Designing a minibinder for a Methanosphaera DUF371 protein

A phenylalanine in a loop offers an aromatic surface at an otherwise largely polar site on the DUF371 domain-containing protein from an unclassified Methanosphaera. The binder facing it has 93 residues. Every structure and binding outcome here is a prediction, with no measured affinity behind it.

Target sequence: MEYTFFAKGHENVRSLHKSTFEITTDDYLTPRGDCIIGINSNITMKDFPEEIRNALMTDDSKIELLLETDNGSDIITGYGSSDLTLSHPSDMVCRKSSFTCNRTLMIHADKAAIDLDRTLIDDLKKGSDLKVIIRI

Starting binder: GKKYRFTVKLKNSKGEKVTIEPEIEDLKVKLKVKGSVDDVQKAVDAVMDGISDINQYYGRKNPKFKLFSEKELKKLRKQVKKQYKKYLKKKKQ

Backbone model:
């Protein structure tokens, strides 16, 4: 099953955080936000279809996140958890660790911000649209 | 100083729930733990991701928030590891 949503890049995208990356509905980004790769998301995690939400909230469910820009792409593999609430009003965080909170979208991700394809990140620094596909 | 508190939920190898509640004040950490995960690295990484999240969440929303530096995060990591290892040793008694 798949679910697609969209966000936008920003000139301040750095994508250098070693343990997470984040997409947010916030309309601003400063250089201090080194995990954020997309702003102005058109949805929050509450908007995910129930089928997708149930899979993300299941222990050991394998999740793929496909990221696409005009010239770049990347695939991140991670896992769901029964501790996820998928409830934060703006932020969606993918984590290499097992840490969960109301901002967490997936845990045990194989890539953090620093690991993402640099062509993808360069496009996002130019303000490219970001297409996000959740595959389960 | 300002206190930061959060909850880390983990499962051990038997599938049992483990809760770690860090409290950070003035670059000092205290851990309250229920249950145990023998994989020290897994526990420490999850706590440290929660600490790093303070920078990511509060730092971007408040320009007056003083971010934890890389050096400070390394110091906090050593404290977390030391306290968690001490807890595991005590629990095995």
């Amino acid at each position: 099953m798949e679910y697609t949503f969209f966000a936008k890049g920003h000139e301040n995208v750095r994508s250098l955080h070693k343990s997470t990356f984040e997409i947010t509905t916030d309309d601003y980004l400063t250089p201090r936000g080194d995990c954020i790769i997309g702003i102005n998301s058109n949805i929050t995690m509450k908007d995910f279809p129930e089928e997708i939400r149930n899979a993300l909230m299941t222990d050991d469910s394998k999740i793929e996140l496909l990221l696409e820009t005009d010239n770049g792409s990347d695939i991140i593999t991670g896992y769901g958890s029964s501790d996820l609430t998928l409830s934060h009003p703006s932020d969606m965080v993918c984590r290499k660790s097992s840490f969960t909170c109301n901002r967490t979208l997936m845990i045990h991700a194989d890539k953090a911000a620093i690991d993402l394809d640099r062509t993808l990140i360069d496009d996002l620094k130019k303000g490219s649209d970001l297409k996000v596909i959740i595959r389960i | 100083g300002k206190k930061y508190r959060f909850t880390v939920k983990l499962k051990n190898s038997k599938g049992e729930k483990v809760t770690i509640e860090p409290e950070i004040e003035d670059l000092k950490v205290k851990l309250k733990v229920k249950g145990s995960v023998d994989d020290v690295q897994k526990a420490v990484d999850a706590v440290m991701d929660g600490i790093s999240d303070i920078n990511q969440y509060y730092g971007r929303k408040n320009p007056k928030f003083k971010l934890f530096s890389e050096k400070e995060l390394k110091k906090l990591r050593k404290q977390v590891k030391k306290q968690y290892k001490k807890y595991l040793k005590k629990k095995k008694q």

That phenylalanine is the target's Phe99. The site also includes basic Arg95 and Arg103, acidic Glu22, Asp26 and Asp91, and a loop carrying Arg32. Edits always refer to the binder, and each variant is compared with the reference, the best design so far.

Q: What does Q56R/L67R do to the starting design?

A: It ranks better and becomes the reference. In the binder's first helix, Gln56 touched the target's His17, Asp34 and Cys35. Arg56 instead forms salt bridges with the target's Glu22, Asp26 and Asp91, despite nearby Arg103. In a binder loop, Arg67 keeps leucine's packing against the target's Arg32 and adds a hydrogen bond to its backbone, though their charges are alike. Either edit could supply the gain.

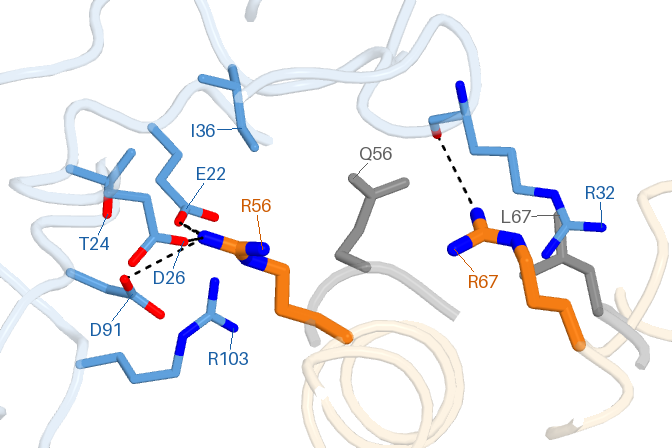
Q56R/L67R near the target's Glu22, Asp26, Arg32 and Asp91, with old side chains gray, new ones orange and target residues blue. Only one of the repeated predictions is pictured each time, with dashes for its possible hydrogen bonds; a bond that most other predictions lack is treated as absent in the text.

Q: How does K42E/D49E fare in the first helix?

A: It ranks far worse. Position 42 only grazes the target either way. Glu49 keeps aspartate's links to the target's Ser19 and Arg95 but loses the hydrogen bond to Ser97, and the binder's Ala46 leaves the target's Phe99. The longer acid may fit poorly, although the charge reversal at 42 could also contribute.

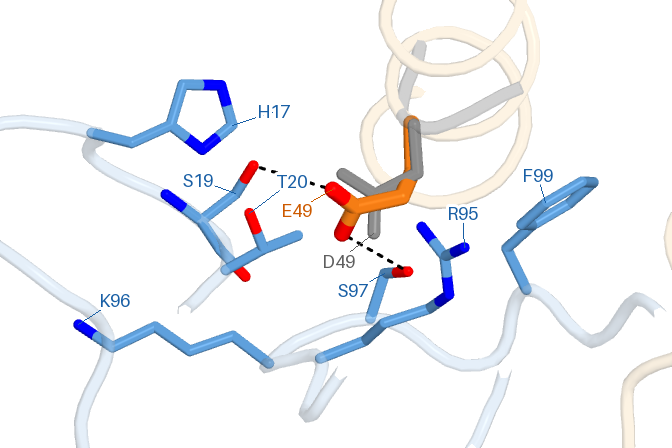
D49E beside the target's Ser19, Arg95, Ser97 and Phe99.

Q: What about a pair of histidines, S52H/D53H?

A: The modelled interface deteriorates sharply, leaving no reliable pose. In the first helix, Ser52 hydrogen-bonded to the target's His17, while Asp53 paired with its Arg95 and Arg103. Histidine is bulkier and carries no negative charge, so losing those salt bridges is a plausible cause.

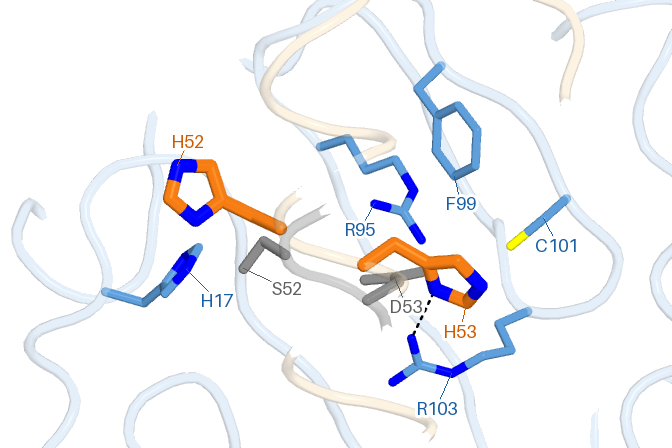
S52H/D53H near the target's His17, Arg95 and Arg103.

Q: What follows from K17R/L76M?

A: The pair is predicted to strengthen binding and is carried forward as the new reference. Lys17, in the binder's second strand, had no steady contact in the previous reference, whereas Arg17 forms a salt bridge with the target's Asp83. Position 76, in the second helix, makes no lasting contact either way. The bridge is the likelier explanation, though it is not tested alone.

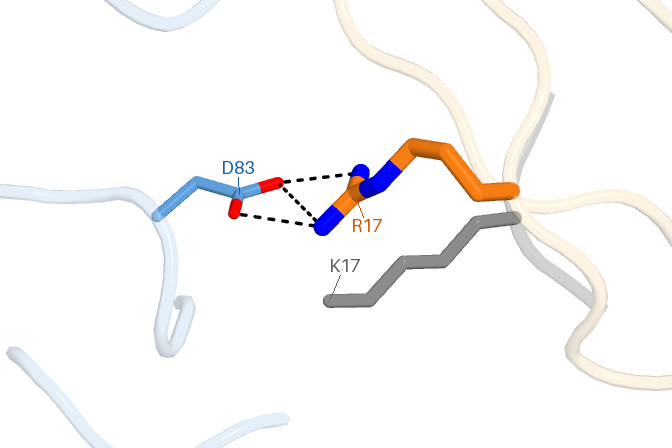
K17R with the target's Asp83.

Q: How do the rings of R56H/R60F compare with arginines?

A: They rank far worse, and the binder cannot be placed with confidence. Arg56 and the loop residue Arg60 both paired with the target's Asp26 and Asp91, and Arg60 also hydrogen-bonded to its Ser90. Replacing both probably leaves this acidic patch without a positive partner.

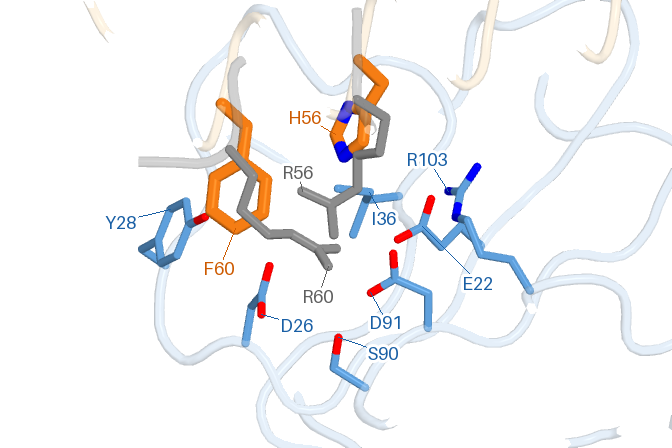
R56H/R60F overlaid on the reference pose, near the target's Glu22, Asp26 and Asp91.

Q: What happens with A46L/R56N?

A: This variant is predicted to weaken binding. In the first helix, Leu46 keeps alanine's contact with the target's Phe99 and adds Ser98, while Asn56 trades the acidic patch for the target's His17. The pose shifts, and the binder's Asp49 loses its bonds to the target's Ser19 and Arg95. The extra packing seemingly cannot offset these losses.

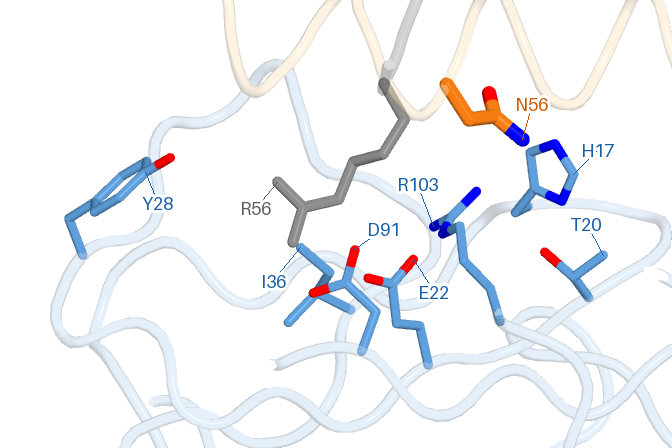
R56N among the target's His17, Glu22, Asp91 and Arg103.

Q: What does adding a little bulk with V8I/G50A do?

A: The design ranks worse. Ile8, in the first strand, lies against the target's Phe99 as valine did, and Ala50, in the first helix, presses on a ring that glycine hardly reached. However, the binder's Phe6 loses Phe99 and its Tyr57 loses the target's Arg103. Added bulk may simply displace existing packing.

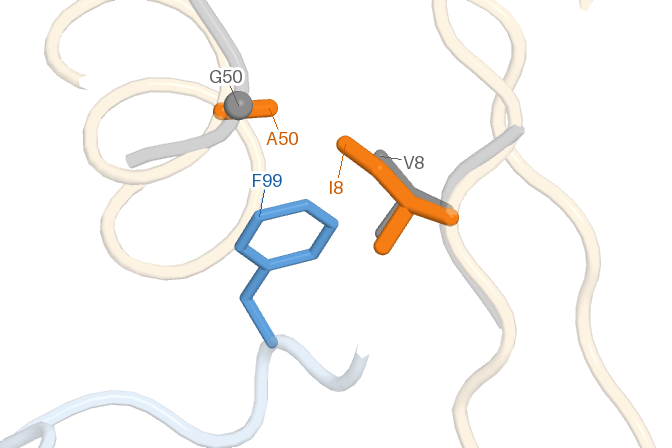
V8I/G50A around the target's Phe99.

Q: And two amides, D49N/R56N?

A: They are predicted to be strongly deleterious. Asn49 merely rests against the target's Ser97, without aspartate's hydrogen bonds or its salt bridge to Arg95. Asn56 leaves the acidic patch for the target's His17. The pose moves, pulling the binder's Val8 and Ala46 off Phe99. Asparagine is about the size of aspartate, which suggests that charge matters at 49.

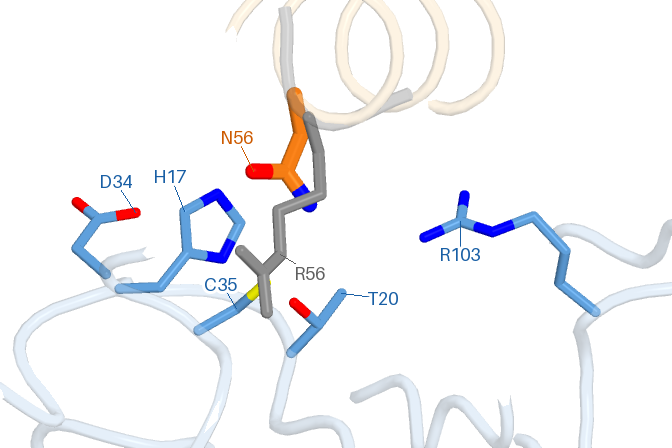
R56N near the target's His17, Asp34 and Cys35, with the old binder laid onto the new pose.

Q: What do the hydrophobic edits D49L/G50M produce?

A: The variant ranks far worse, with no dependable pose. Although both positions lie near the target's Phe99, leucine cannot reproduce Asp49's bonds to the target's Ser19, Ser97 and Arg95. Methionine may also crowd the space that glycine left open.

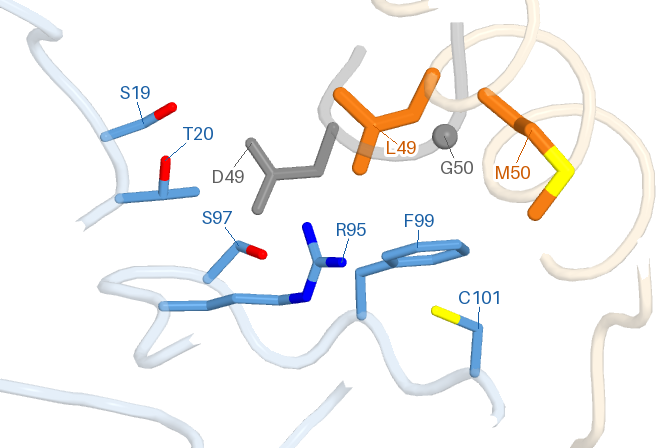
D49L/G50M near the target's Ser19, Arg95, Ser97 and Phe99.

Q: Where does D49E/R56D rank?

A: It ranks far worse. Glu49 again keeps the target's Ser19 and Arg95 but loses the Ser97 hydrogen bond, and the binder's Ala46 again leaves Phe99. Asp56 contacts the target's His17 instead of the acidic patch, which would be expected to repel it. Both edits are plausible culprits.

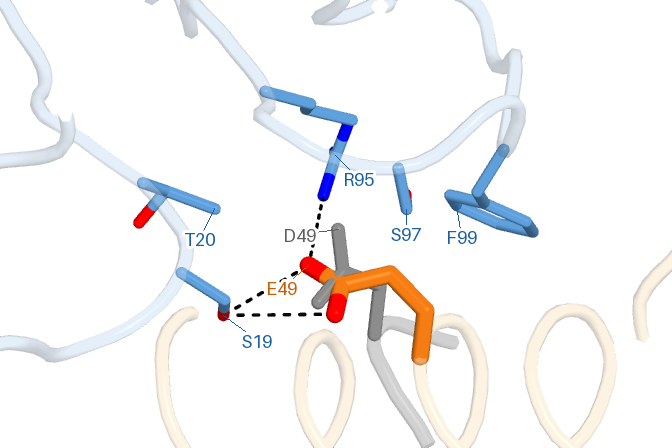
D49E with the target's Ser19, Arg95, Ser97 and Phe99.

Q: What is the effect of Y57V/R67Y?

A: The modelled interface deteriorates. Tyr57, in the first helix, lay against the target's Arg103, which the shorter valine scarcely reaches. Tyr67 has no stable contact, giving up arginine's hold on the target's Arg32. The binder's Arg17 gains a hydrogen bond to the target's Ser82, apparently too little to compensate.

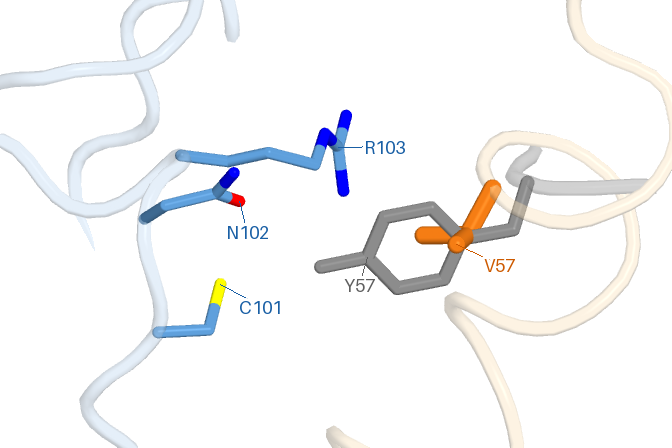
Y57V beside the target's Cys101, Asn102 and Arg103.

Q: What comes of neutralizing two acids with D53T/E70N?

A: The result ranks far worse and yields no trustworthy pose. Glu70, in the second helix, sat near the target's Asp34, so removing its charge might relieve repulsion. Threonine at 53, however, cannot form salt bridges with the target's Arg95 and Arg103, and that probably dominates.

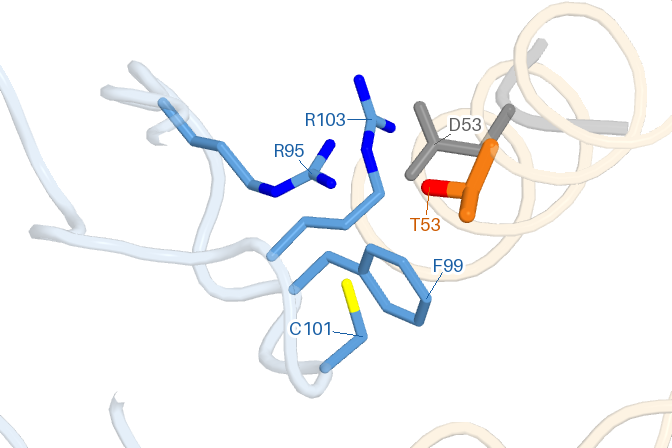
D53T overlaid on the reference pose, near the target's Arg95 and Arg103.

Q: How does L10K/R60N perform?

A: It is predicted to weaken binding greatly, and its placement is uncertain. Asn60 lacks the charge that paired arginine with the target's Asp26 and Asp91. Leu10, in the first strand, only brushed the target's Ser98, but a lysine there might disturb the binder's own fold.

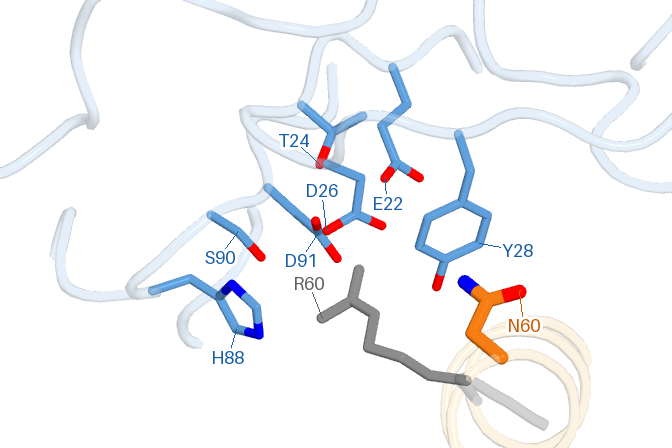
R60N overlaid on the reference pose, near the target's Asp26, Ser90 and Asp91.

Q: What does T7M/R17N change?

A: It ranks far worse. Position 7, in a binder loop, only skims the target's Phe99 before and after. Asn17 loses the salt bridge to the target's Asp83, and the binder's Lys11 loses its bridge to the target's Asp59. These peripheral pairs may matter, though the contacts do not fully explain so large a drop.

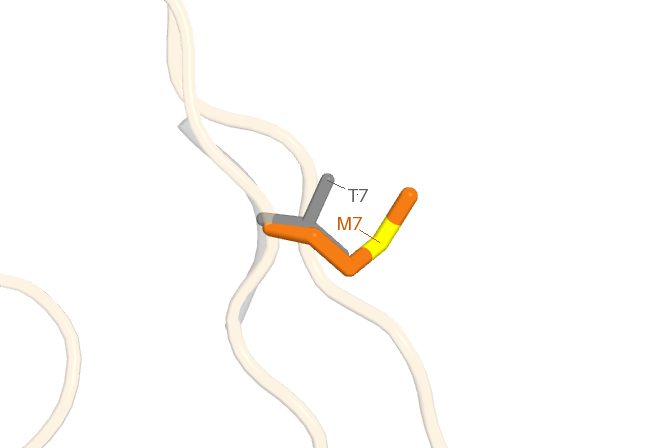
T7M, with no target residue close enough to be drawn.

Q: What happens when R56Q/R67K restores the original glutamine and introduces a lysine?

A: The change is predicted to be neutral, and the reference stays. Gln56 gives up its salt bridges but hydrogen-bonds to the target's His17 and Asp34, while the binder's Arg60 picks up the target's Glu22. Lys67 retains the packing and backbone hydrogen bond at the target's Arg32. Position 56 thus seems to have two workable arrangements, and the earlier gain may owe much to position 67.

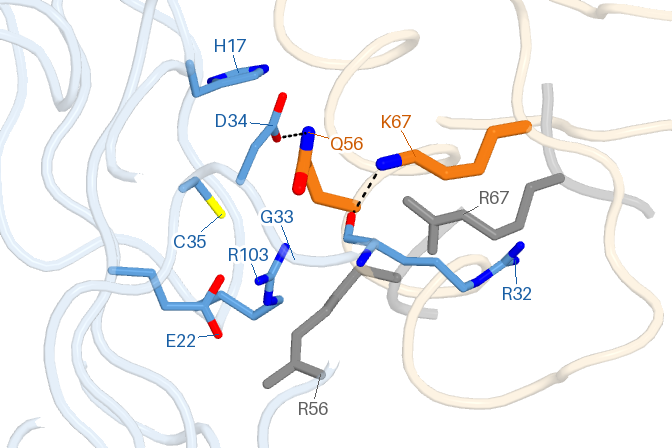
R56Q/R67K near the target's His17, Glu22, Arg32 and Asp34.

Q: How do A46L and R67Y behave together?

A: The modelled interface deteriorates markedly. Leu46 touches the target's Ser98 and Phe99, while Tyr67 leans on its Arg32 without the backbone hydrogen bond. The pose shifts and, as in the earlier Leu46 variant, the binder's Asp49 loses the target's Ser19 and Arg95. The repetition suggests that leucine pushes the helix out of place.

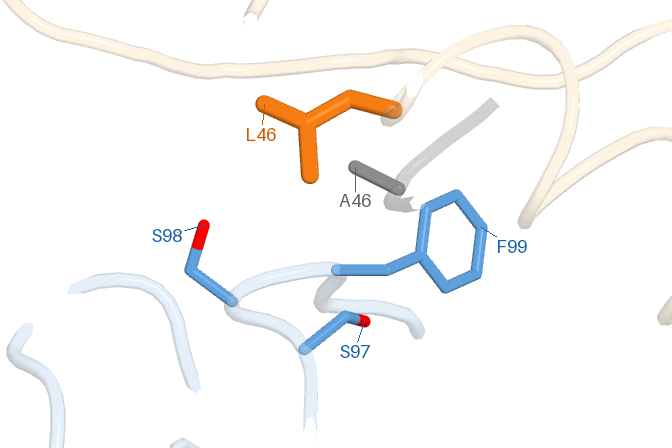
A46L beside the target's Ser97, Ser98 and Phe99.

Q: What about D53L/R67Q?

A: It ranks far worse, with no credible pose. Leucine puts a nonpolar group where Asp53 paired with the target's Arg95 and Arg103, and glutamine shortens the side chain that reached its Arg32. Every replacement of Asp53 so far has come with a lost pose, which implicates the acid, although each had a companion edit.

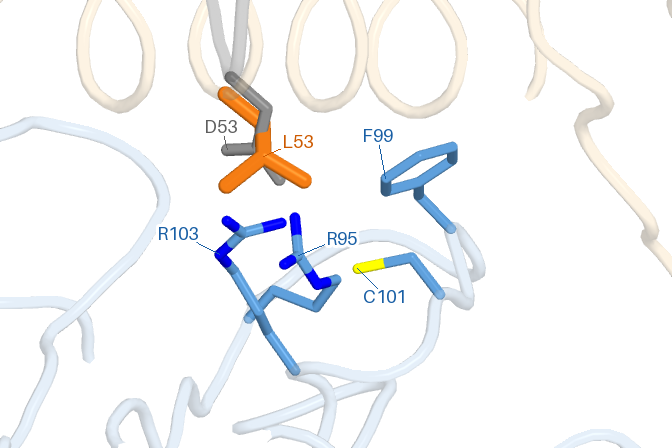
D53L near the target's Arg95, Phe99 and Arg103.

Q: What results from F6Q/D45F?

A: The pair is predicted to be highly deleterious, and no clear pose emerges. Phe6, in a binder loop, packed against the target's Phe99, and polar glutamine is probably a poor substitute. Asp45, in the first helix, made only glancing contact with the target's Ser97, but a large ring there could crowd the interface.

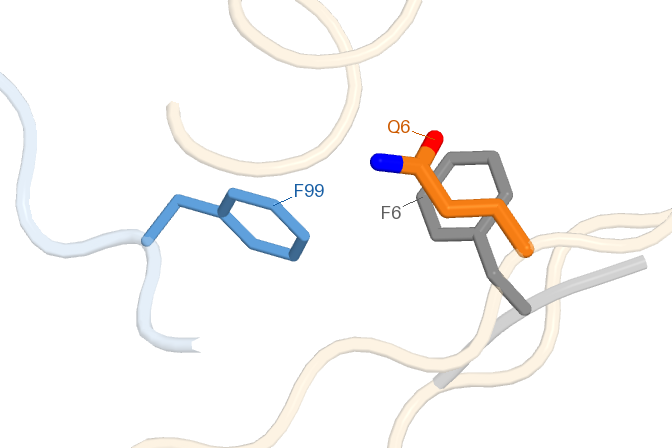
F6Q overlaid on the reference pose, beside the target's Phe99.

The best design overall carries K17R/Q56R/L67R/L76M. It ranks far better than the start, and its interface is predicted with confidence.

Final binder: GKKYRFTVKLKNSKGERVTIEPEIEDLKVKLKVKGSVDDVQKAVDAVMDGISDINRYYGRKNPKFKRFSEKELKKMRKQVKKQYKKYLKKKKQ

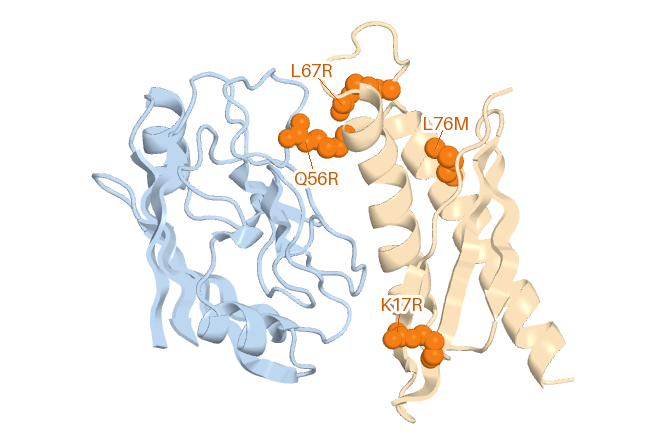
The final complex, with the target pale blue, the binder pale orange and side chains that differ from the start as orange spheres.

What does this target want from a binder? Edits came in pairs, so individual preferences remain inferences. The predictions favor short acids at binder positions 49 and 53, facing the target's Arg95 and, for 53, Arg103. Around the target's Phe99 they favor a snug nonpolar lining of Phe6, Val8 and Ala46, with glycine at 50, and they favor Tyr57 against the target's Arg103.

The target's acids are best met, in these models, by binder Arg60 at Asp26 and Asp91, Arg17 at Asp83 and Lys11 at Asp59. Position 56 takes arginine, or glutamine when tested alongside Lys67. Position 67 suits a long arginine or lysine that can reach the backbone of the target's Arg32. The predictions disfavor lengthening or neutralizing Asp49, replacing Asp53, removing the charge at 17 or 60, placing asparagine, aspartate or histidine at 56 or tyrosine at 67, and adding bulk around the target's Phe99.